The starting design was a 64-residue minibinder set against a bacterial DUF4143 domain-containing protein, with one of its strands running alongside a strand of the target.

Target, possibly one domain of the full protein: MMTCLAYCQERAKEFSCARQLVITLSDEEHCELDVFMLIDNQLALCIECKSGEYRQDIDRYVSLRKRLGLTGKKLVMCVAGLSDEHARGLTAMYDLTFVSEQGLLPHLRTLF

Starting binder: HLTARWIGPKRIEVTSDDGAPPLRFPLTRTRPGRYYLLFLIKERLYVVFADDREDDAIVLVQVN

The two are predicted to dock like this:
């Protein structure tokens, strides 16, 4: 994560990052993002970090992405121990971006 | 159209021009000098942030 923050800080004209950011979906409905990034005051990137079982959460995050009106590149599941091949398969299957920890920086580079 | 204003230390009020009741939020500090909040209204996703250097300055951005 620190390498990704340093990259974005160097490349962006304006860069903001928040951890454990609450999203207010409605008066009574909230969720929490592990990492939120705002690049150049316009590009929003939402990142969820998983160190264990993640498959039972996929449908919830696909629904969240759709509700937030974000394209699949802007909501990322970063899964520890996930191979790059497996991440590409999941990304193609679910219209949501999956990366390993090593794959997060390459993904960020595609957004600039 | 939405507008945002300070209603207290680290608290903002967001007002729409369509007659909906105002919404009130605390801001979360992210690093020295910056606070922000993410919320969804009518399928539009907004970020609000403020800079400590300009205490009255609030930026409201739609990001979707």
């Amino acid at each position: 994560m620190m390498t990704c923050l340093a990259y974005c800080q160097e490349r962006a004209k304006e860069f903001s990052c928040a951890r454990q950011l609450v999203i207010t979906l409605s008066d009574e409905e909230h969720c929490e993002l592990d990492v939120f990034m705002l690049i150049d005051n316009q590009l929003a990137l939402c990142i969820e970090c998983k160190s264990g079982e993640y498959r039972q959460d996929i449908d919830r995050y696909v629904s969240l992405r759709k509700r937030l009106g974000l394209t699949g590149k802007k909501l990322v599941m970063c899964v520890a121990g996930l191979s790059d091949e497996h991440a590409r398969g999941l990304t193609a299957m679910y219209d949501l971006t999956f990366v390993s920890e090593q794959g997060l920086l390459p993904h960020l580079r595609t957004l600039f | 159209h939405l507008t945002a204003r300070w209603i207290g230390p680290k608290r903002i009020e967001v007002t729409s021009d369509d007659g909906a009741p105002p919404l009130r939020f605390p801001l979360t500090r992210t690093r020295p000098g910056r606070y922000y909040l993410l919320f969804l209204i009518k399928e539009r996703l907004y970020v609000v942030f403020a800079d400590d250097r300009e205490d009255d300055a609030i930026v409201l951005v739609q990001v979707n």

All structures and outcomes here were computed, not measured, with changes in binding reflecting how a structure prediction model rated each variant's interface.

On the binder's fifth strand, L38 and L40 formed backbone hydrogen bonds with target T24, while Y36 and L38 covered a hydrophobic patch around target L21 and F36. From the sixth strand, L45 met target L68 and L70, V47 met target F36, and F49 lay against target L38 and N41. The binder's tail rested by target A44, L68 and G69.

## Step 1: N64R

N64R made the design much less likely to bind, by the model. The binder's terminal asparagine had hydrogen-bonded to the backbone of target L68 and nestled against G69. With arginine, the binder could not be placed reliably, perhaps because this turn suits a short polar group better than a long, charged one.

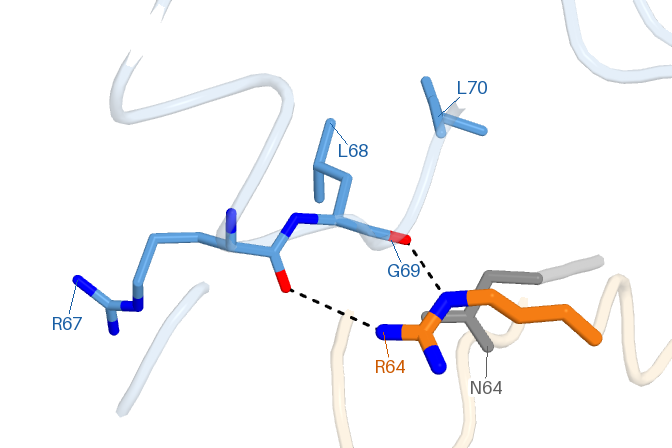
N64R beside target R67, L68, G69 and L70, with the old side chain gray, the new one orange and target residues blue. The close-ups each come from a single predicted structure, whose polar contacts are dashed; the description keeps to bonds found in a majority of the models.

## Step 2: Y36F+F39W

Y36F+F39W was predicted to be harmless, but offered no gain and was not kept. Without its hydroxyl, binder position 36 lost a hydrogen bond to the backbone of target C17, yet retained its packing and also reached target L38. Binder W39 leaned on target T24, which F39 had only grazed. The lost bond may have been dispensable, or offset by the added packing.

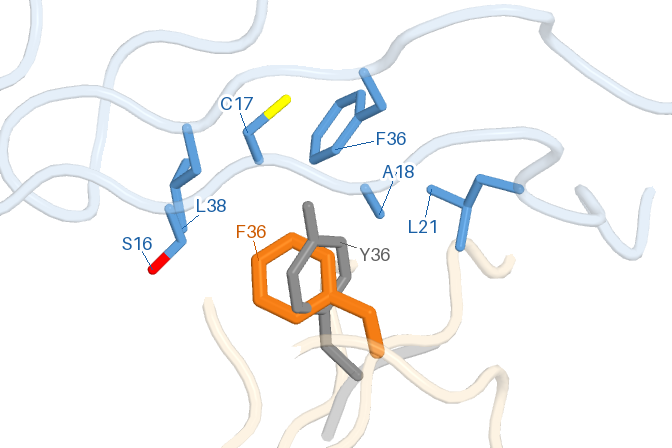
Y36F among target S16, C17, A18, L21, F36 and L38.

## Step 3: Y36V+L38F

Y36V+L38F ranked far below the start. Both original side chains had covered target L21 and F36, and the variant had no dependable binding position. Shrinking one while enlarging the other may have spoiled the fit, though their effects cannot be separated.

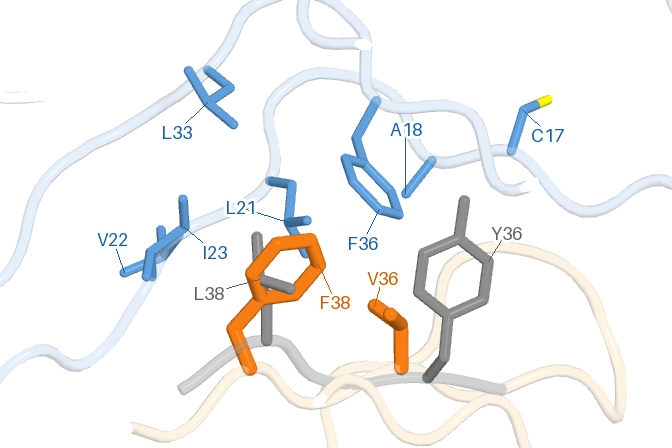
Y36V+L38F near target A18, L21, I23 and F36.

## Step 4: L2I+L45V

L2I+L45V was predicted to diminish binding sharply, and no convincing complex emerged. Binder L2 had no lasting target contact, whereas L45 had sat against target L68 and L70. That makes L45V the likelier cause, since valine may be too short to reach those leucines.

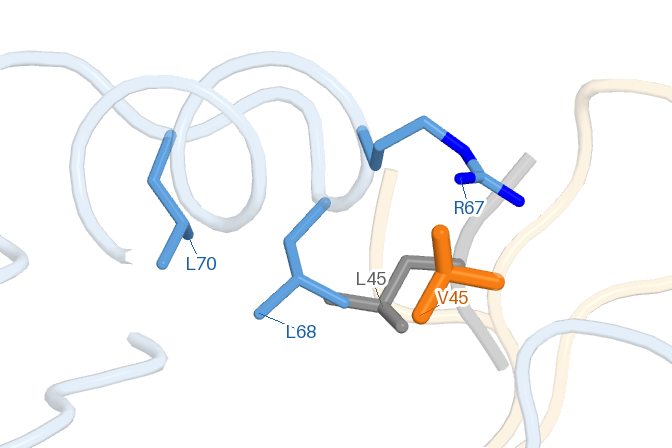
L45V next to target R67, L68 and L70.

## Step 5: Y36I+F39N

Y36I+F39N gave a poorer predicted binder than the start. It removed the tyrosine that spanned target S16, A18, L21 and F36, along with a phenylalanine that brushed target T24. Asparagine generally sits poorly in strands, but the variant's placement was too uncertain to show which mutation mattered.

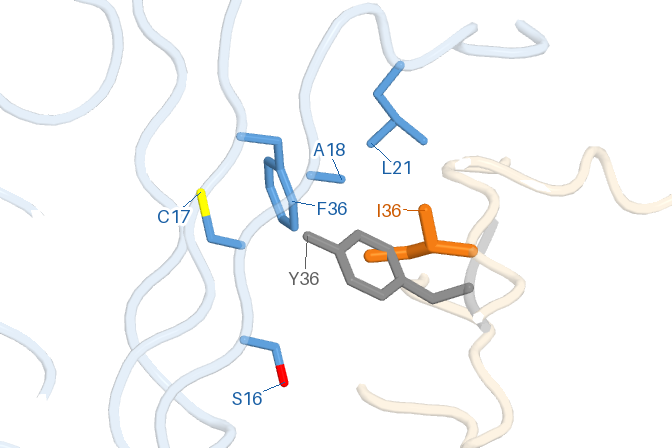
Y36I with target S16, C17, A18, L21 and F36.

## Step 6: R34H+L38K

With R34H+L38K, the design ranked much lower. Binder R34 had hydrogen-bonded to target S16, and binder L38 had been tucked among target L21, I23 and F36. The model found no reliable arrangement afterward, plausibly because burying lysine's charge in that greasy patch is costly.

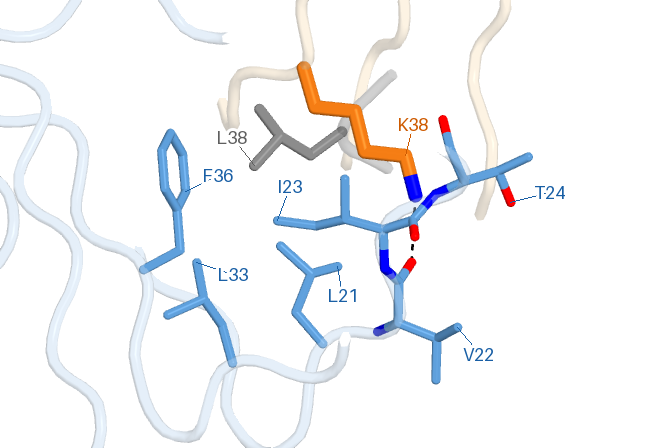
L38K facing target L21, I23, T24 and F36.

## Step 7: F39I

F39I left predicted binding about the same, so the start remained the best design so far. Isoleucine skimmed target T24 just as phenylalanine had, suggesting that the ring was not needed. Elsewhere, binder L37 picked up target V22, and binder R34 lost its hydrogen bond to target S16.

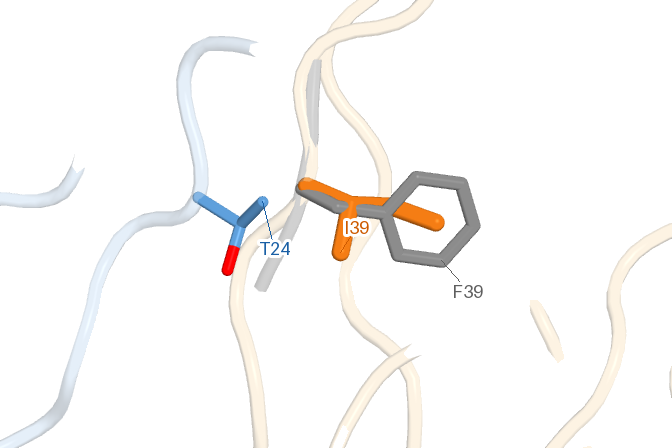
F39I beside target T24.

## Step 8: Y36I+L37T

Y36I+L37T was predicted to boost binding greatly, and both mutations were carried forward. Binder I36 gave up the tyrosine's contacts with target S16 and C17 but kept the hydrophobic ones with target A18, L21 and F36. Binder T37 lightly touched target V22, where leucine had made no consistent contact.

Isoleucine and threonine both branch close to the backbone and favor strands, so they may have steadied the strand that pairs with the target. Y36I had also appeared in the lower-ranked step 5, so the accompanying mutation evidently mattered.

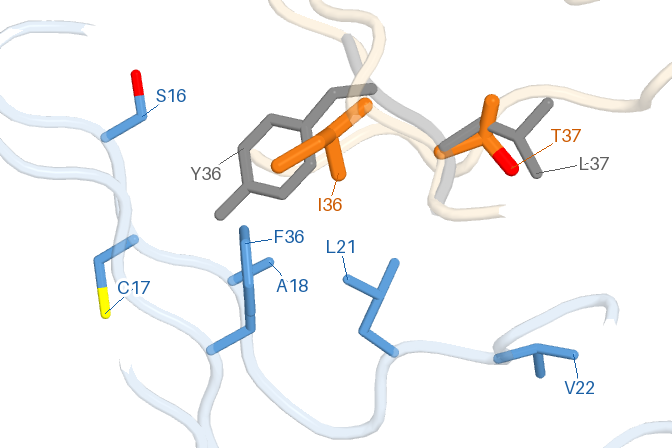
Y36I+L37T near target A18, L21, V22 and F36.

## Step 9: L38K

L38K alone was predicted to be very harmful to the new best design so far. Replacing the leucine that lay against target L21, I23 and F36 again left no trustworthy complex. This time the lysine was the only change, supporting the idea that the patch needs a nonpolar partner.

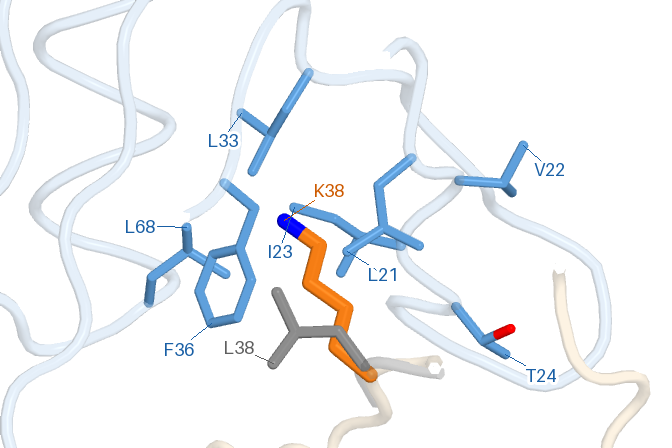
L38K laid onto the earlier design's pose, by target L21, I23, T24 and F36.

## Step 10: V61I

V61I produced a better predicted binder and was kept. On the binder's seventh strand, isoleucine rested on target N41 just as valine had. Nearby, binder F49 traded target N41 for S16, and binder V47 lost touch with target L38. The extra carbon may have adjusted local packing, but the contacts do not clearly explain the gain.

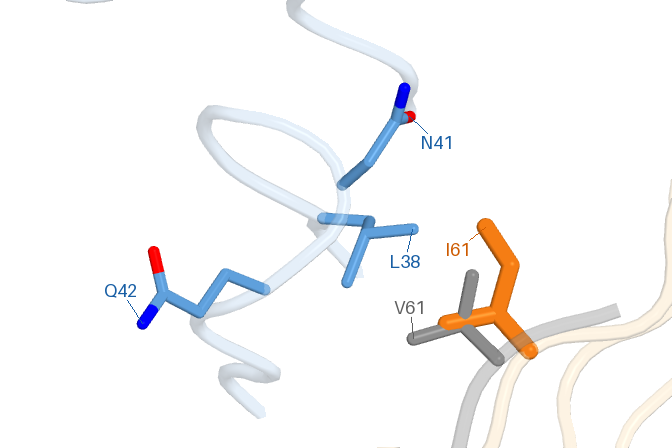
V61I alongside target L38, N41 and Q42.

## Step 11: F49W

F49W ranked far lower than the best design so far. The phenylalanine had fitted against target S16 and L38, and with tryptophan the model could not settle on a placement. The double ring was probably too bulky for that space.

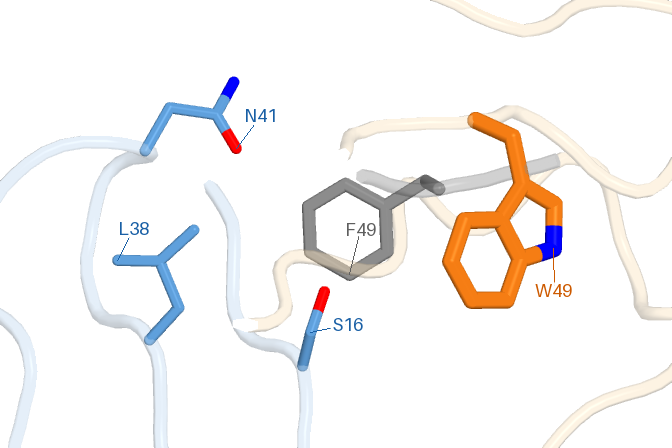
F49W laid onto the earlier design's pose, near target S16, L38 and N41.

## Step 12: V63F

V63F made binding much less likely, by the model. Valine had touched target A44, and phenylalanine reached target L38 and Q42 as well. However, binder L45 lost target L70, and binder N64 lost its hydrogen bond to target L68. The ring seems to have made its new contacts at the expense of more useful ones.

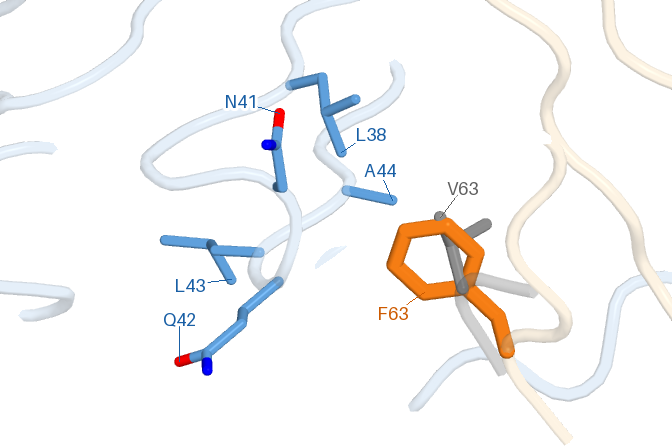
V63F among target L38, N41, Q42, L43 and A44.

## Step 13: T28A

T28A yielded a far poorer predicted binder, with no well-defined docking position. The threonine, on the binder's fourth strand, had only grazed target Q20, L21 and V22, so contacts hardly explain the drop. Alanine's weaker preference for strands may have unsettled the binder's own sheet.

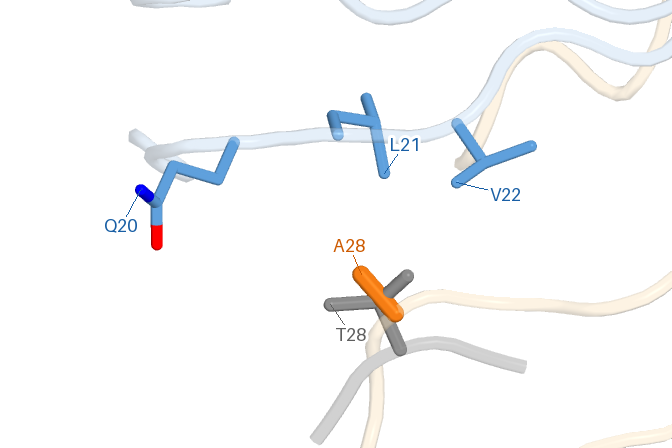
T28A laid onto the earlier design's pose, beside target Q20, L21 and V22.

## Step 14: F25S+F39Y

F25S+F39Y was predicted to be harmful. Both phenylalanines had pressed on target T24 in the best design so far. Binder Y39 still did, while S25 hydrogen-bonded to it instead. New contacts appeared elsewhere, including a bond from binder T37 to the backbone of target V22, but these may not have made up for losing the ring at position 25.

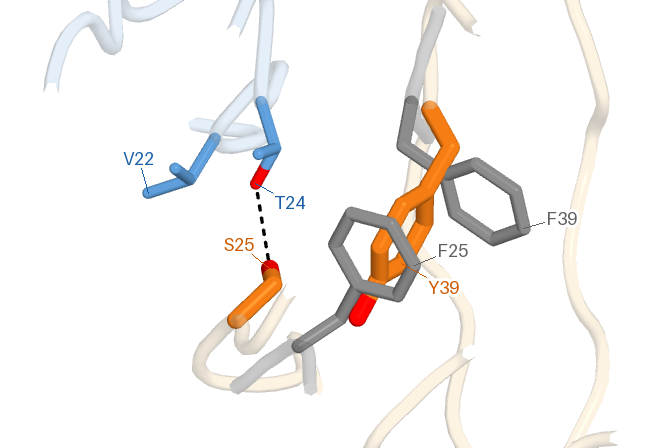
F25S+F39Y with target V22 and T24.

## Step 15: F25Y+L40Y

F25Y+L40Y was predicted to diminish binding severely. Binder F25 had lain on target T24, while binder L40 bonded to that residue's backbone and fitted against target L25, R67 and L68. The variant could not be docked with confidence. Tyrosine may be too large at position 40, although the new hydroxyl at 25 could also have contributed.

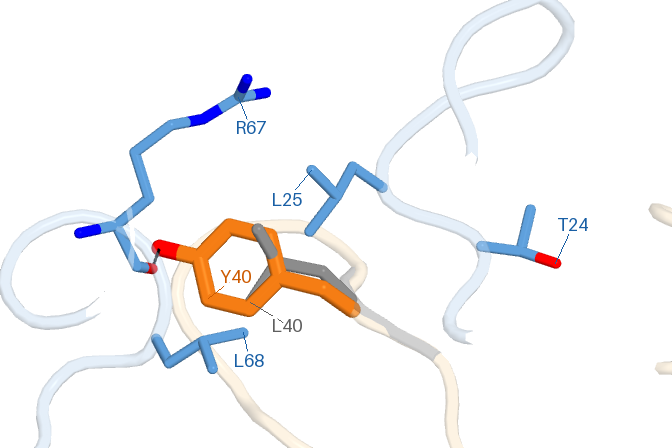
L40Y near target T24, L25, R67 and L68.

## Step 16: L23Y+F25Q

L23Y+F25Q ranked far below the best design so far. On the binder's third strand, L23 had brushed target D27 and F25 had covered target T24, and no reliable complex remained once they changed. As in step 14, a polar replacement for F25 accompanied a decline, but neither step isolated it.

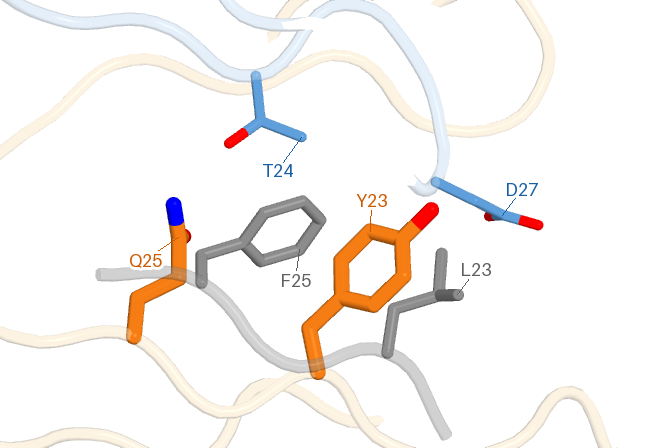
L23Y+F25Q beside target T24 and D27.

## Step 17: P26I+V47A

P26I+V47A was less likely to bind, by the model. Binder position 26 lost its faint touch on target T24, and A47 gave up valine's contact with target F36, only skimming target L38. Binder L38 and F39 also slipped off target L21 and T24, respectively. Alanine may have left a gap in the hydrophobic interface, or removing proline may have shifted the backbone.

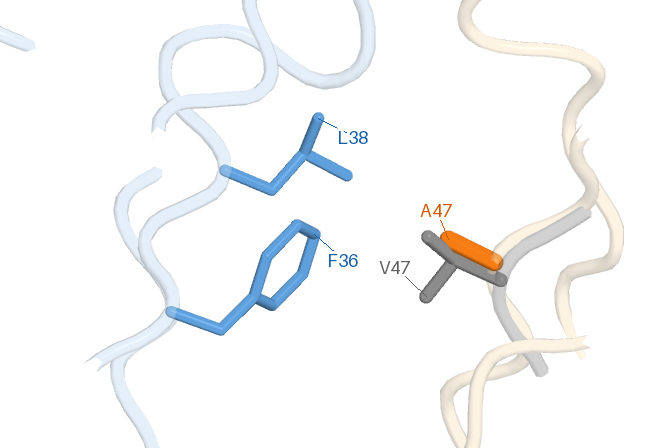
V47A next to target F36 and L38.

## Step 18: L40W+F49S

L40W+F49S was a much poorer predicted binder, and its position on the target was uncertain. Tryptophan replaced the leucine lying against target L25, R67 and L68, while serine replaced the ring by target S16 and L38. Crowding at binder position 40 would agree with step 15, though the serine may share the blame.

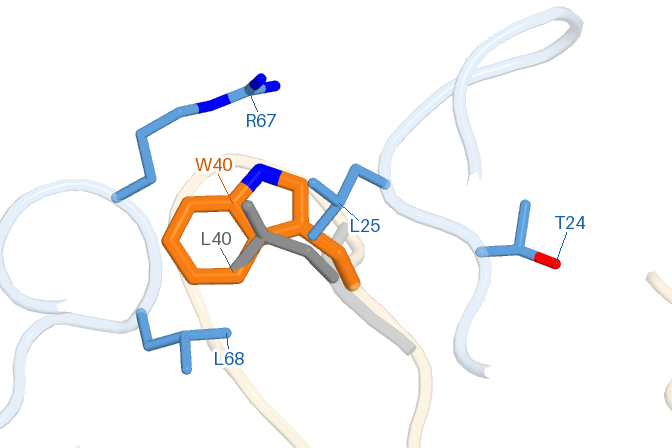
L40W with target T24, L25, R67 and L68.

## Step 19: F39V+F49Q

F39V+F49Q was predicted to be helpful, and both mutations were kept. Binder V39 maintained the contact with target T24, while Q49 exchanged packing against target S16 and L38 for a hydrogen bond to that serine. Binder L23 settled onto target T24 and D27, and binder T37 bonded to the backbone of target V22, though binder L38 lost target L21. Valine plausibly suited the strand and glutamine its polar neighbor, but neither was tested alone.

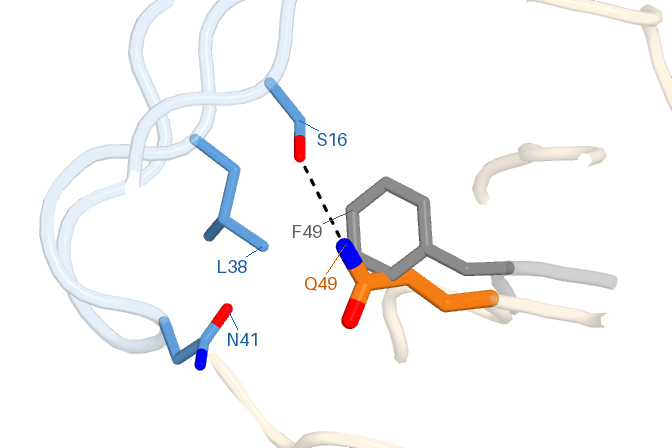
F49Q near target S16, L38 and N41.

## The final design and what the target wants

The best design overall carried Y36I+L37T+F39V+F49Q+V61I. It ranked far above the start, and its interface was predicted with confidence.

Final binder: HLTARWIGPKRIEVTSDDGAPPLRFPLTRTRPGRYITLVLIKERLYVVQADDREDDAIVLIQVN

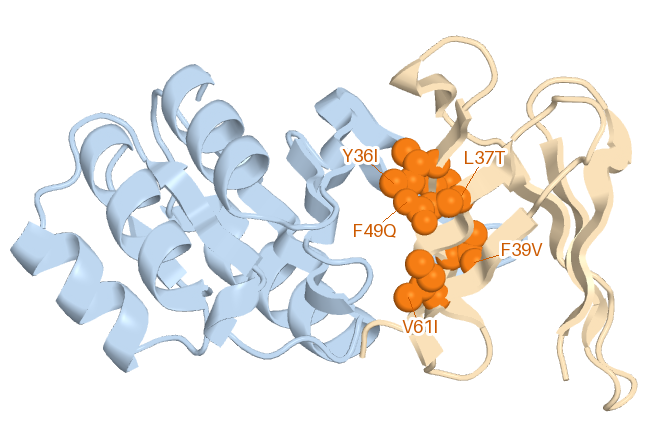
The whole final complex, with the target pale blue, the binder pale orange and side chains that differ from the start as orange spheres.

The predictions favor a binder whose fifth strand bonds to the target backbone at V22 and T24, flanked by medium-sized hydrophobic side chains. Binder I36, L38 and V47 covered target F36, while binder L40 and L45 together covered target L25, R67, L68 and L70. Strand-friendly residues appear to suit binder positions 36, 37 and 39, although 39 tolerated several hydrophobic shapes.

Around that center, the predictions favor keeping the binder's T28 and probably F25, with isoleucine at 61 and a compact valine at 63. Neutral amides at binder positions 49 and 64 supplied hydrogen bonds to target S16 and the backbone of target L68.

The clearest changes to avoid in the binder, each tested alone, are lysine at 38, arginine at 64, tryptophan at 49, phenylalanine at 63 and alanine at 28. Paired mutations argue more tentatively against aromatic rings at 38 or 40, shorter side chains at 45 or 47, and polar replacements at 25.